# Editing a minibinder against pyruvate kinase

The target was pyruvate kinase from Enterobacterales.

Target sequence: MQPWRAFCLGAEKIPSINVSKHRLDVQFDNVEEAIAMSAMYAANHLKGVTAIITMTESGRTALMTSRISSGLPIFAMSRHERTLNLTALYRGVTPVHFDSANDGVAAASEAVNLLRDKGYLMSGDLVIVTQGDVMSTVGSTNTTRILTVE

Starting binder sequence: SIEELLEELREVNLDNMDRVLEIKEEYGDDDPEAYRELVRDAFEDFWDEKDELIDEIEEALENQ

Modelled complex:
């Protein structure tokens, strides 16, 4: 599997990429990689986005978003302490404990509200959330949402 | 040791969380522009400190 490389999306400035950007073969091996790229594209091109939130069981989406520079904070939110410890190693990623019985947009809203209450976000902020929506397993992230902080 | 560096990284994350909450409590309602500037500054400091720890961890792993 070749690592993700963005041909013309600013990957030239990501310090962890050591290969020539002029010969990019971009292949997504899974849905999770495609979702991470879609979130980062939106973050870099939609005015007013203040943060990226990855709701992640394994930390893999947080890793992929951290490799694409946006200048925005990335929050890796998980119920699993192991995932929080792992994502703490990712540049630009802040691990935040989050556990919820909700799913879909309700879980996303709850996570965003938690970050607001912790001081990271203010009401009215525009944020991007990535998440899975059913039967969470490793690699289940399938959604990019854009939300306004309540 | 790598274990000590990982504990330092955890503490750096917790310190940043506390700092950001303090900034919001002091400025969030009264001066949102100051809030945003101070939080941005806090994250820049946090990212710099985190990057240094990650570099140390990577070096330690190469030398084990």
């Amino acid at each position: 599997m070749q690592p993700w490389r963005a041909f013309c999306l600013g990957a030239e400035k990501i310090p962890s990429i050591n290969v020539s950007k002029h010969r990019l073969d971009v292949q997504f091996d899974n849905v999770e990689e495609a979702i991470a790229m879609s979130a980062m594209y939106a973050a870099n091109h939609l005015k007013g986005v203040t943060a990226i939130i990855t709701m992640t069981e394994s930390g893999r989406t947080a890793l992929m978003t951290s490799r694409i520079s946006s200048g925005l904070p990335i929050f890796a939110m998980s119920r699993h302490e192991r995932t929080l410890n792992l994502t703490a190693l990712y540049r630009g990623v802040t691990p935040v404990h989050f556990d919820s019985a909700n799913d879909g947009v309700a879980a996303a809203s709850e996570a965003v509200n938690l970050l607001r209450d912790k001081g990271y976000l203010m009401s009215g902020d525009l944020v991007i959330v990535t998440q899975g929506d059913v039967m969470s397993t490793v690699g289940s992230t399938n959604t990019t949402r854009i939300l306004t902080v309540e | 040791s790598i274990e000590e560096l990982l504990e330092e990284l955890r503490e750096v994350n917790l310190d940043n969380m506390d700092r950001v909450l303090e900034i919001k409590e002091e400025y969030g309602d009264d001066d949102p522009e100051a809030y945003r500037e101070l939080v941005r500054d806090a994250f820049e400091d946090f990212w710099d400190e985190k990057d240094e720890l990650i570099d140390e961890i990577e070096e330690a792993l190469e030398n084990q």

However plausible they seem, all structures and binding effects described here were computed, not measured.

## 1. L9→Y

L9, on the binder's first helix, rested against target A88 and L89. Grafting L9→Y onto the starting binder, the first baseline, greatly loosened its predicted grip. The design could not be placed reliably on the target, perhaps because tyrosine was too bulky for a space that suited leucine.

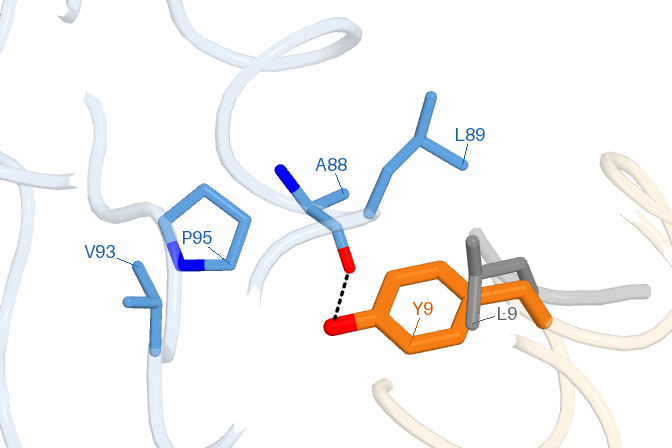
L9→Y beside target A88, L89, V93 and P95, with the old side chain gray, the new one orange and target residues blue. Each close-up shows one of several predicted models, with close polar atoms joined by dashes; the text counts only contacts that most of the models share.

## 2. N13→E

Binder N13, a turn further along, touched target P95. With N13→E, the design was predicted to perform like the baseline, and the edit was not kept. Glutamate still met P95, although binder L9 lost target L89. Proline offers no charged partner, so the acid probably had little to gain.

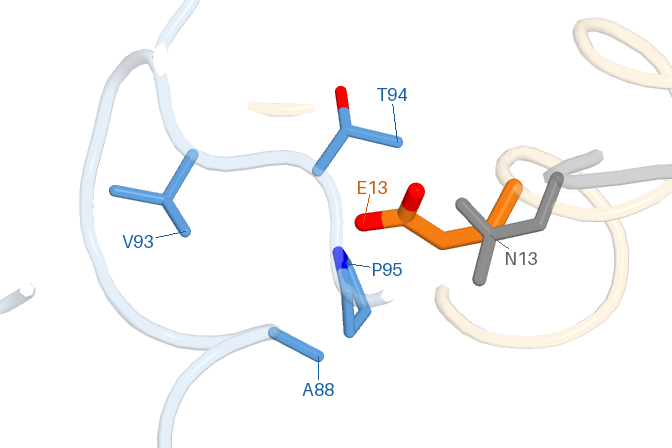
N13→E near target A88, V93, T94 and P95.

## 3. L21→S + Y35→F

Binder L21 lay against target K118, while Y35, on the second helix, hydrogen-bonded to the backbone of target G119 and Y120 and touched M122. In this binder, L21→S + Y35→F sharply reduced predicted binding. No dependable complex emerged. The loss of leucine's nonpolar bulk, of tyrosine's hydroxyl, or of both could have been responsible.

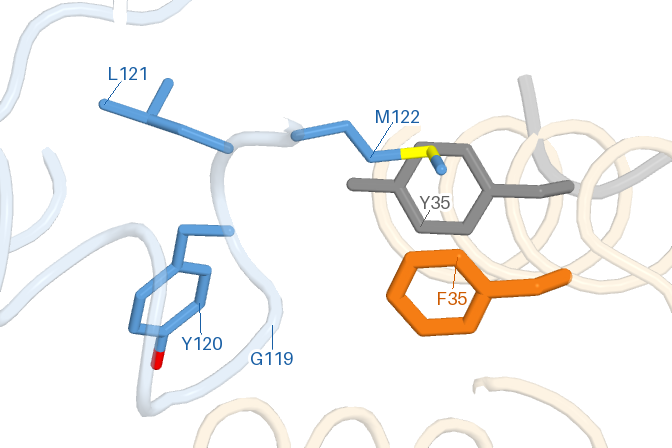
Y35→F beside target G119, Y120, L121 and M122.

## 4. D51→E + D55→N

D51 and D55, on the binder's second helix, each formed a salt bridge with target R91. Applied to the baseline, D51→E + D55→N was roughly neutral for predicted binding and was not adopted. E51 kept its bridge, N55 made no lasting contact, and binder I54 lost touch with R91. The bridge from position 55 seemed dispensable, at least with other acids still serving that arginine.

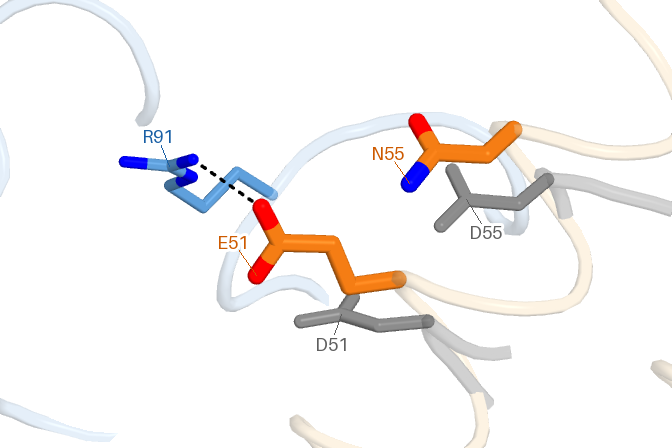
D51→E + D55→N beside target R91.

## 5. N13→R + Y35→F

Binder N13 met target P95, and binder Y35 bonded to the target backbone at G119 and Y120. Adding N13→R + Y35→F to the baseline greatly weakened its modelled grip. The binder's position became uncertain. Both designs containing Y35→F had now fared badly, which suggested that the hydroxyl mattered, although that edit was never tested alone.

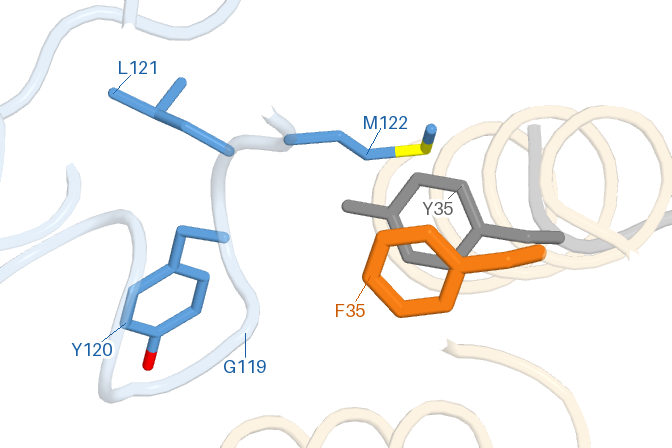
Y35→F with the target loop from G119 to M122.

## 6. M17→V

M17, on the binder's first helix, leaned on target K118 and Y120. The M17→V design fell far below the baseline in predicted binding. It gave no trustworthy arrangement to inspect. Valine is short and branches close to the backbone, so it may have failed to reach the target or strained the helix.

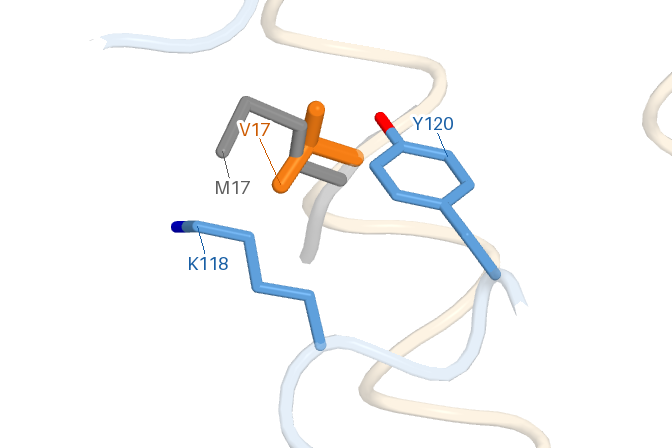
M17→V near target K118 and Y120.

## 7. W47→F

W47, midway along the binder's second helix, covered target L72, P73 and G92. Here, W47→F boosted predicted binding, and the design became the new baseline. Phenylalanine kept P73 and G92 but gave up L72. The contacts alone did not explain the gain, though the smaller ring may have settled more easily against the target's loops.

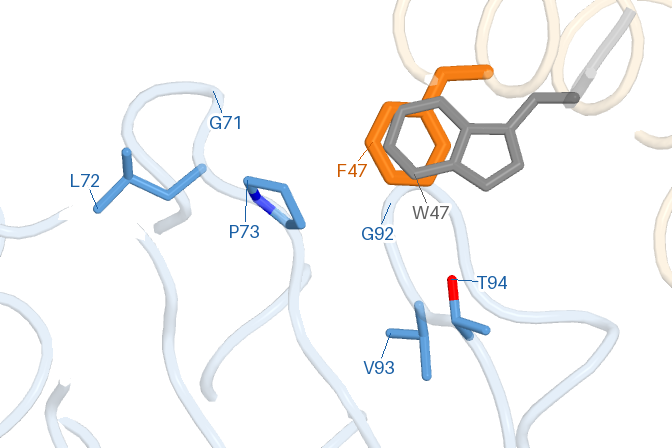
W47→F among target G71 to P73 and G92 to T94.

## 8. L6→Y

Binder L6, early in the first helix, only grazed target L89. Applied to the new baseline, L6→Y made little difference to computed binding and was left out. Tyrosine made fuller contact with L89, but extra packing at this apparently peripheral spot seemed to be worth little.

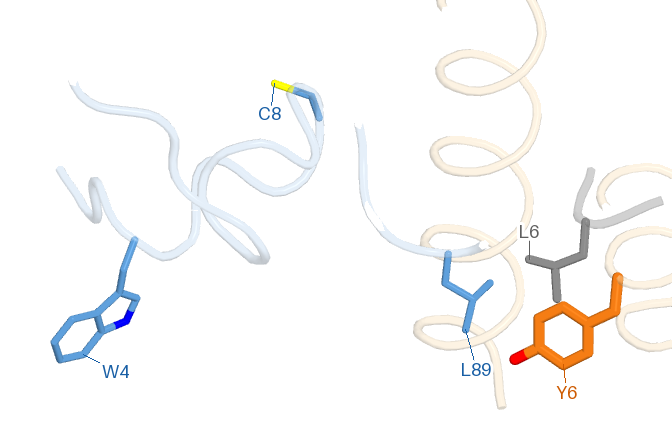
L6→Y near target W4, C8 and L89.

## 9. I54→E

Binder I54 lay against target R91. Grafting I54→E onto the baseline severely loosened its predicted grip, leaving no well-defined binding mode. An acid beside arginine might look attractive, but binder D51, D55 and E58 already surrounded it. The edit probably crowded like charges together while removing a nonpolar support for the arginine side chain.

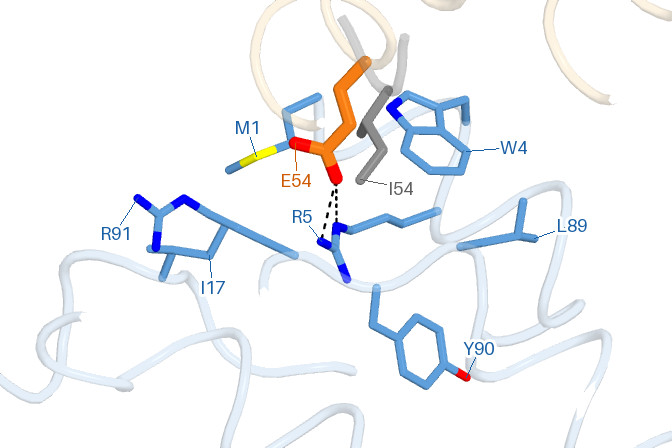
I54→E with target L89, Y90, R91 and nearby residues.

## 10. K50→A

K50, on the binder's second helix, hydrogen-bonded to the backbone of target A88, Y90 and V93. With K50→A, the design was predicted to underperform the baseline by a wide margin. Its placement was unresolved. Lysine's ammonium group can donate hydrogen bonds to a cluster of backbone carbonyls, so trimming it to alanine likely removed an anchor.

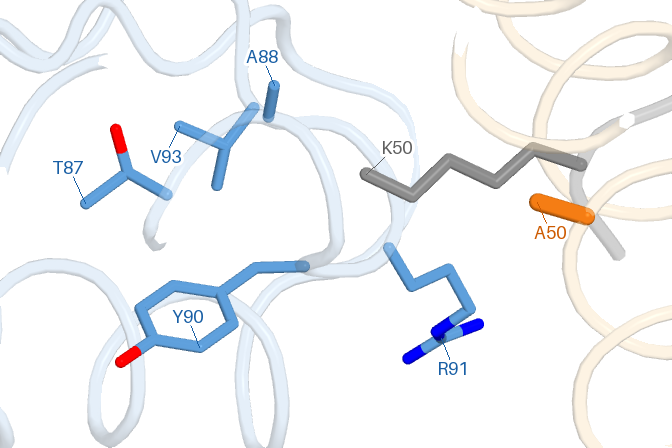
K50→A near target T87, A88, Y90, R91 and V93.

## 11. F43→M + K50→S

Binder F43 pressed against target F75 and Y120, while binder K50 held the target backbone around Y90. In this binder, F43→M + K50→S strongly reduced predicted binding. No reliable contacts could be read. Serine, like alanine, lacks lysine's reach and charge, which could have accounted for the drop; the pair could not reveal what methionine did on its own.

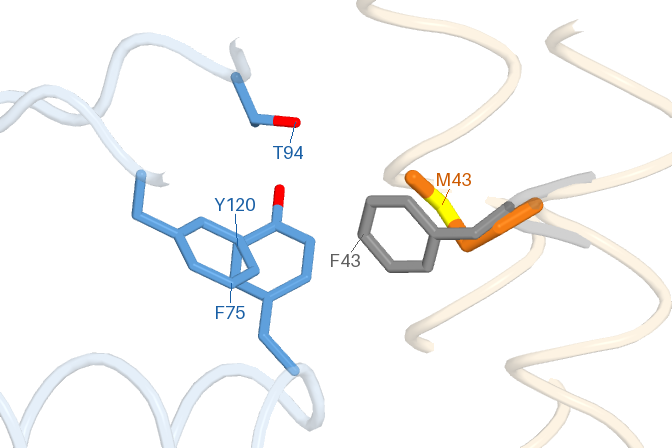
F43→M laid onto the earlier design's pose, beside target F75, T94 and Y120.

## 12. V39→S

V39, on the binder's second helix, touched target M122. Applied to the baseline, V39→S disfavored predicted binding. Serine made no persistent contact, and a new one between binder L61 and target C8 did not compensate. A small polar side chain was probably a poorer partner than valine for the greasy methionine.

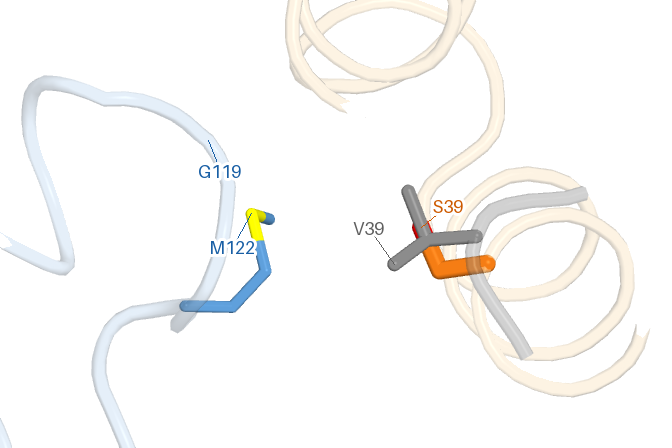
V39→S near target G119 and M122.

## 13. K24→L

K24, late in the binder's first helix, lay along target D117 and G119. Introducing K24→L left the modelled grip far weaker than the baseline's, with no convincing fit to the target. Near an acidic residue and exposed backbone, a flexible, positively charged side chain plausibly suited the surface better than a branched hydrocarbon.

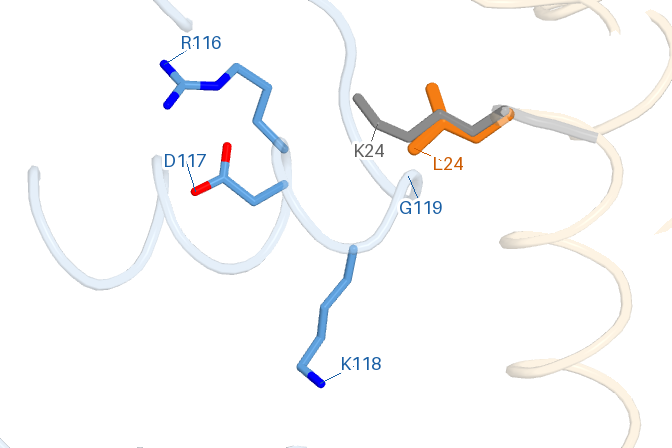
K24→L beside target R116, D117, K118 and G119.

## 14. D51→M

Binder D51 held target R91 through a salt bridge and a backbone hydrogen bond. The D51→M design was computed to bind far less well than the baseline, and its orientation was unclear. Since glutamate had been tolerated here in design 4, the negative charge probably mattered more than the exact length of the side chain.

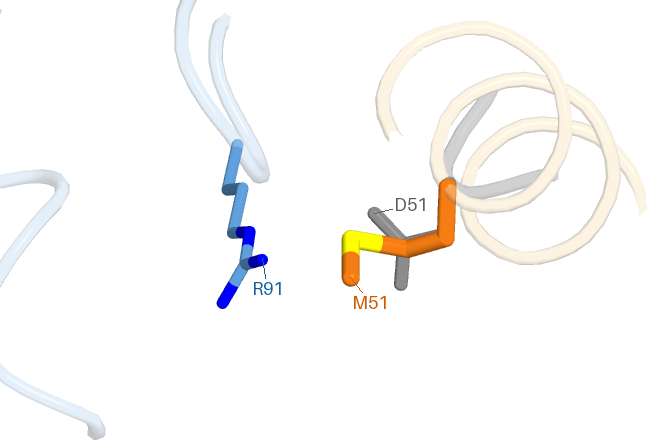
D51→M beside target R91.

## 15. E7→Y + E58→S

Binder E7 had no regular partner on the target, whereas binder E58 formed a salt bridge with target R91. Together, E7→Y + E58→S reduced predicted binding. Neither new residue engaged the target steadily. The lost bridge was the likelier cause, although an effect of tyrosine on the first helix could not be excluded.

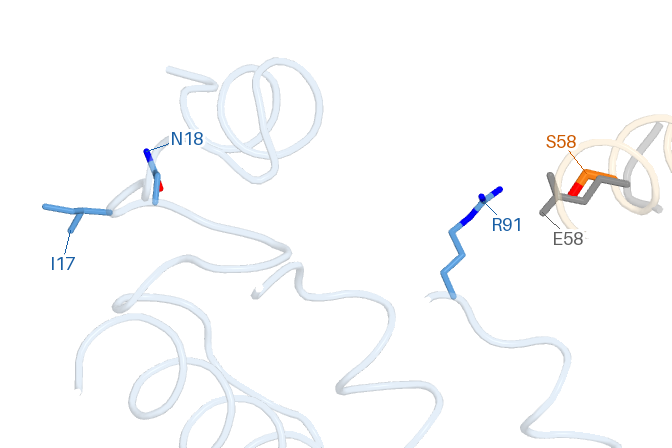
E58→S near target I17, N18 and R91.

## 16. F43→M

Binder F43 still sat against target F75 and Y120. Applied alone to the baseline, F43→M strongly favored predicted binding and was carried forward with W47→F.

Methionine kept the same partners, and contacts appeared elsewhere: binder M17 with target K118, binder F46 with target T94, and binder F47 with target V93. Replacing a rigid ring with a flexible chain may have let both helices seat better. In hindsight, K50→S had probably masked this benefit in design 11.

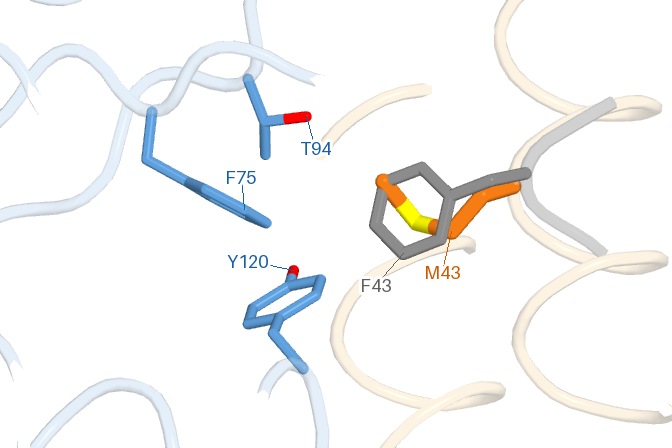
F43→M beside target F75, T94 and Y120.

## 17. N13→H + M17→E

Binder N13 touched target P95, and binder M17 rested on target K118. Grafting N13→H + M17→E onto the baseline improved its predicted grip, and both edits were kept.

H13 reached target A88 as well as P95, and E17 formed a salt bridge with K118, although binder L6 and F46 lost target L89 and T94, respectively. Histidine offered a broader packing face, while glutamate, unlike the earlier valine, kept much of methionine's reach and added a complementary charge. Either edit, or both, could have produced the gain.

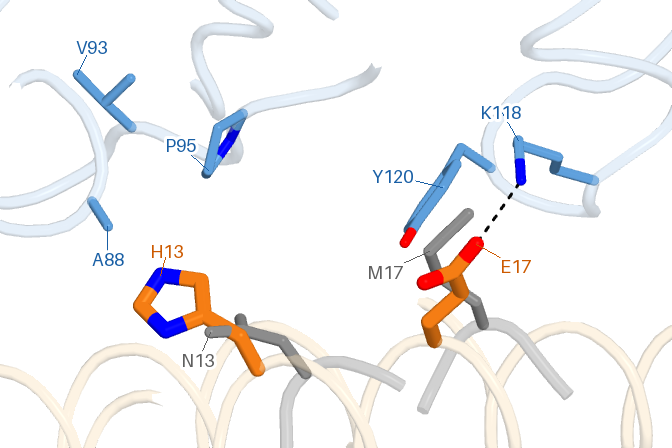
N13→H + M17→E near target A88, V93, P95, K118 and Y120.

## 18. I2→Q + R36→E

Binder I2 made no sustained contact with the target, while binder R36 touched target M122 and formed a salt bridge with D125. With I2→Q + R36→E, predicted binding was about level with the baseline, which stayed in place. Q2 found no partner, and E36 kept M122 but lost the bridge. Tolerance of a reversed charge suggested that this bridge contributed little.

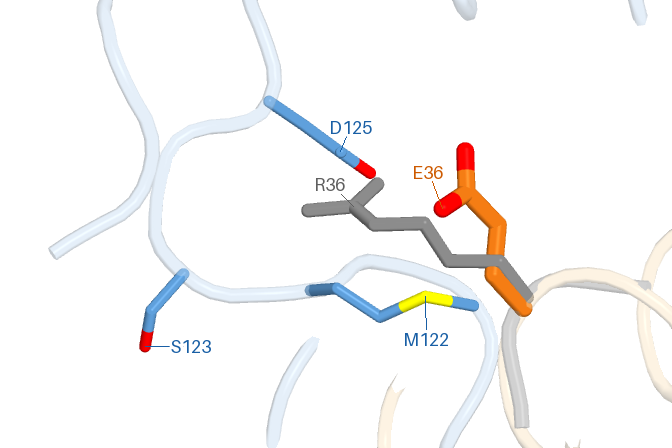
R36→E near target M122, S123 and D125.

## What this target wants from a binder

The best binder was design 17, which carried N13→H + M17→E + F43→M + W47→F. Its interface was modelled with confidence, and it was predicted to bind far better than the starting binder.

Final binder sequence: SIEELLEELREVHLDNEDRVLEIKEEYGDDDPEAYRELVRDAMEDFFDEKDELIDEIEEALENQ

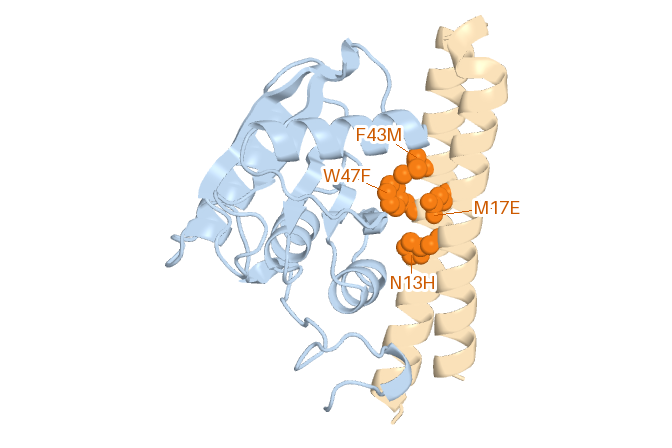
The whole final complex, with the target pale blue, the binder pale orange and side chains that differ from the start as orange spheres.

The predictions favored moderately sized nonpolar side chains along the binder's second helix: methionine at 43 against target F75 and Y120, phenylalanine at 47 against target P73, G92 and V93, and valine at 39 against target M122. They also favored lysine at 50 for bonding to the target backbone. Target R91 appeared best served by an acid at binder position 51, probably another at 58, and nonpolar isoleucine at 54.

Along target D117 to Y120, the predictions favored binder lysine at 24, a long side chain at 17 and probably tyrosine at 35, with V20 and L21 supplying packing. Glutamate at 17 and histidine at 13 were favored as a pair.

The binder changes predicted to be worth avoiding were a bulky ring at 9, a short branched residue at 17, a small polar one at 39, truncation at 50, an acid at 54, and nonpolar replacements at 24 or 51. The salt bridges from binder positions 36 and 55 seemed optional, so a contact's presence in a model was not enough to show that it mattered.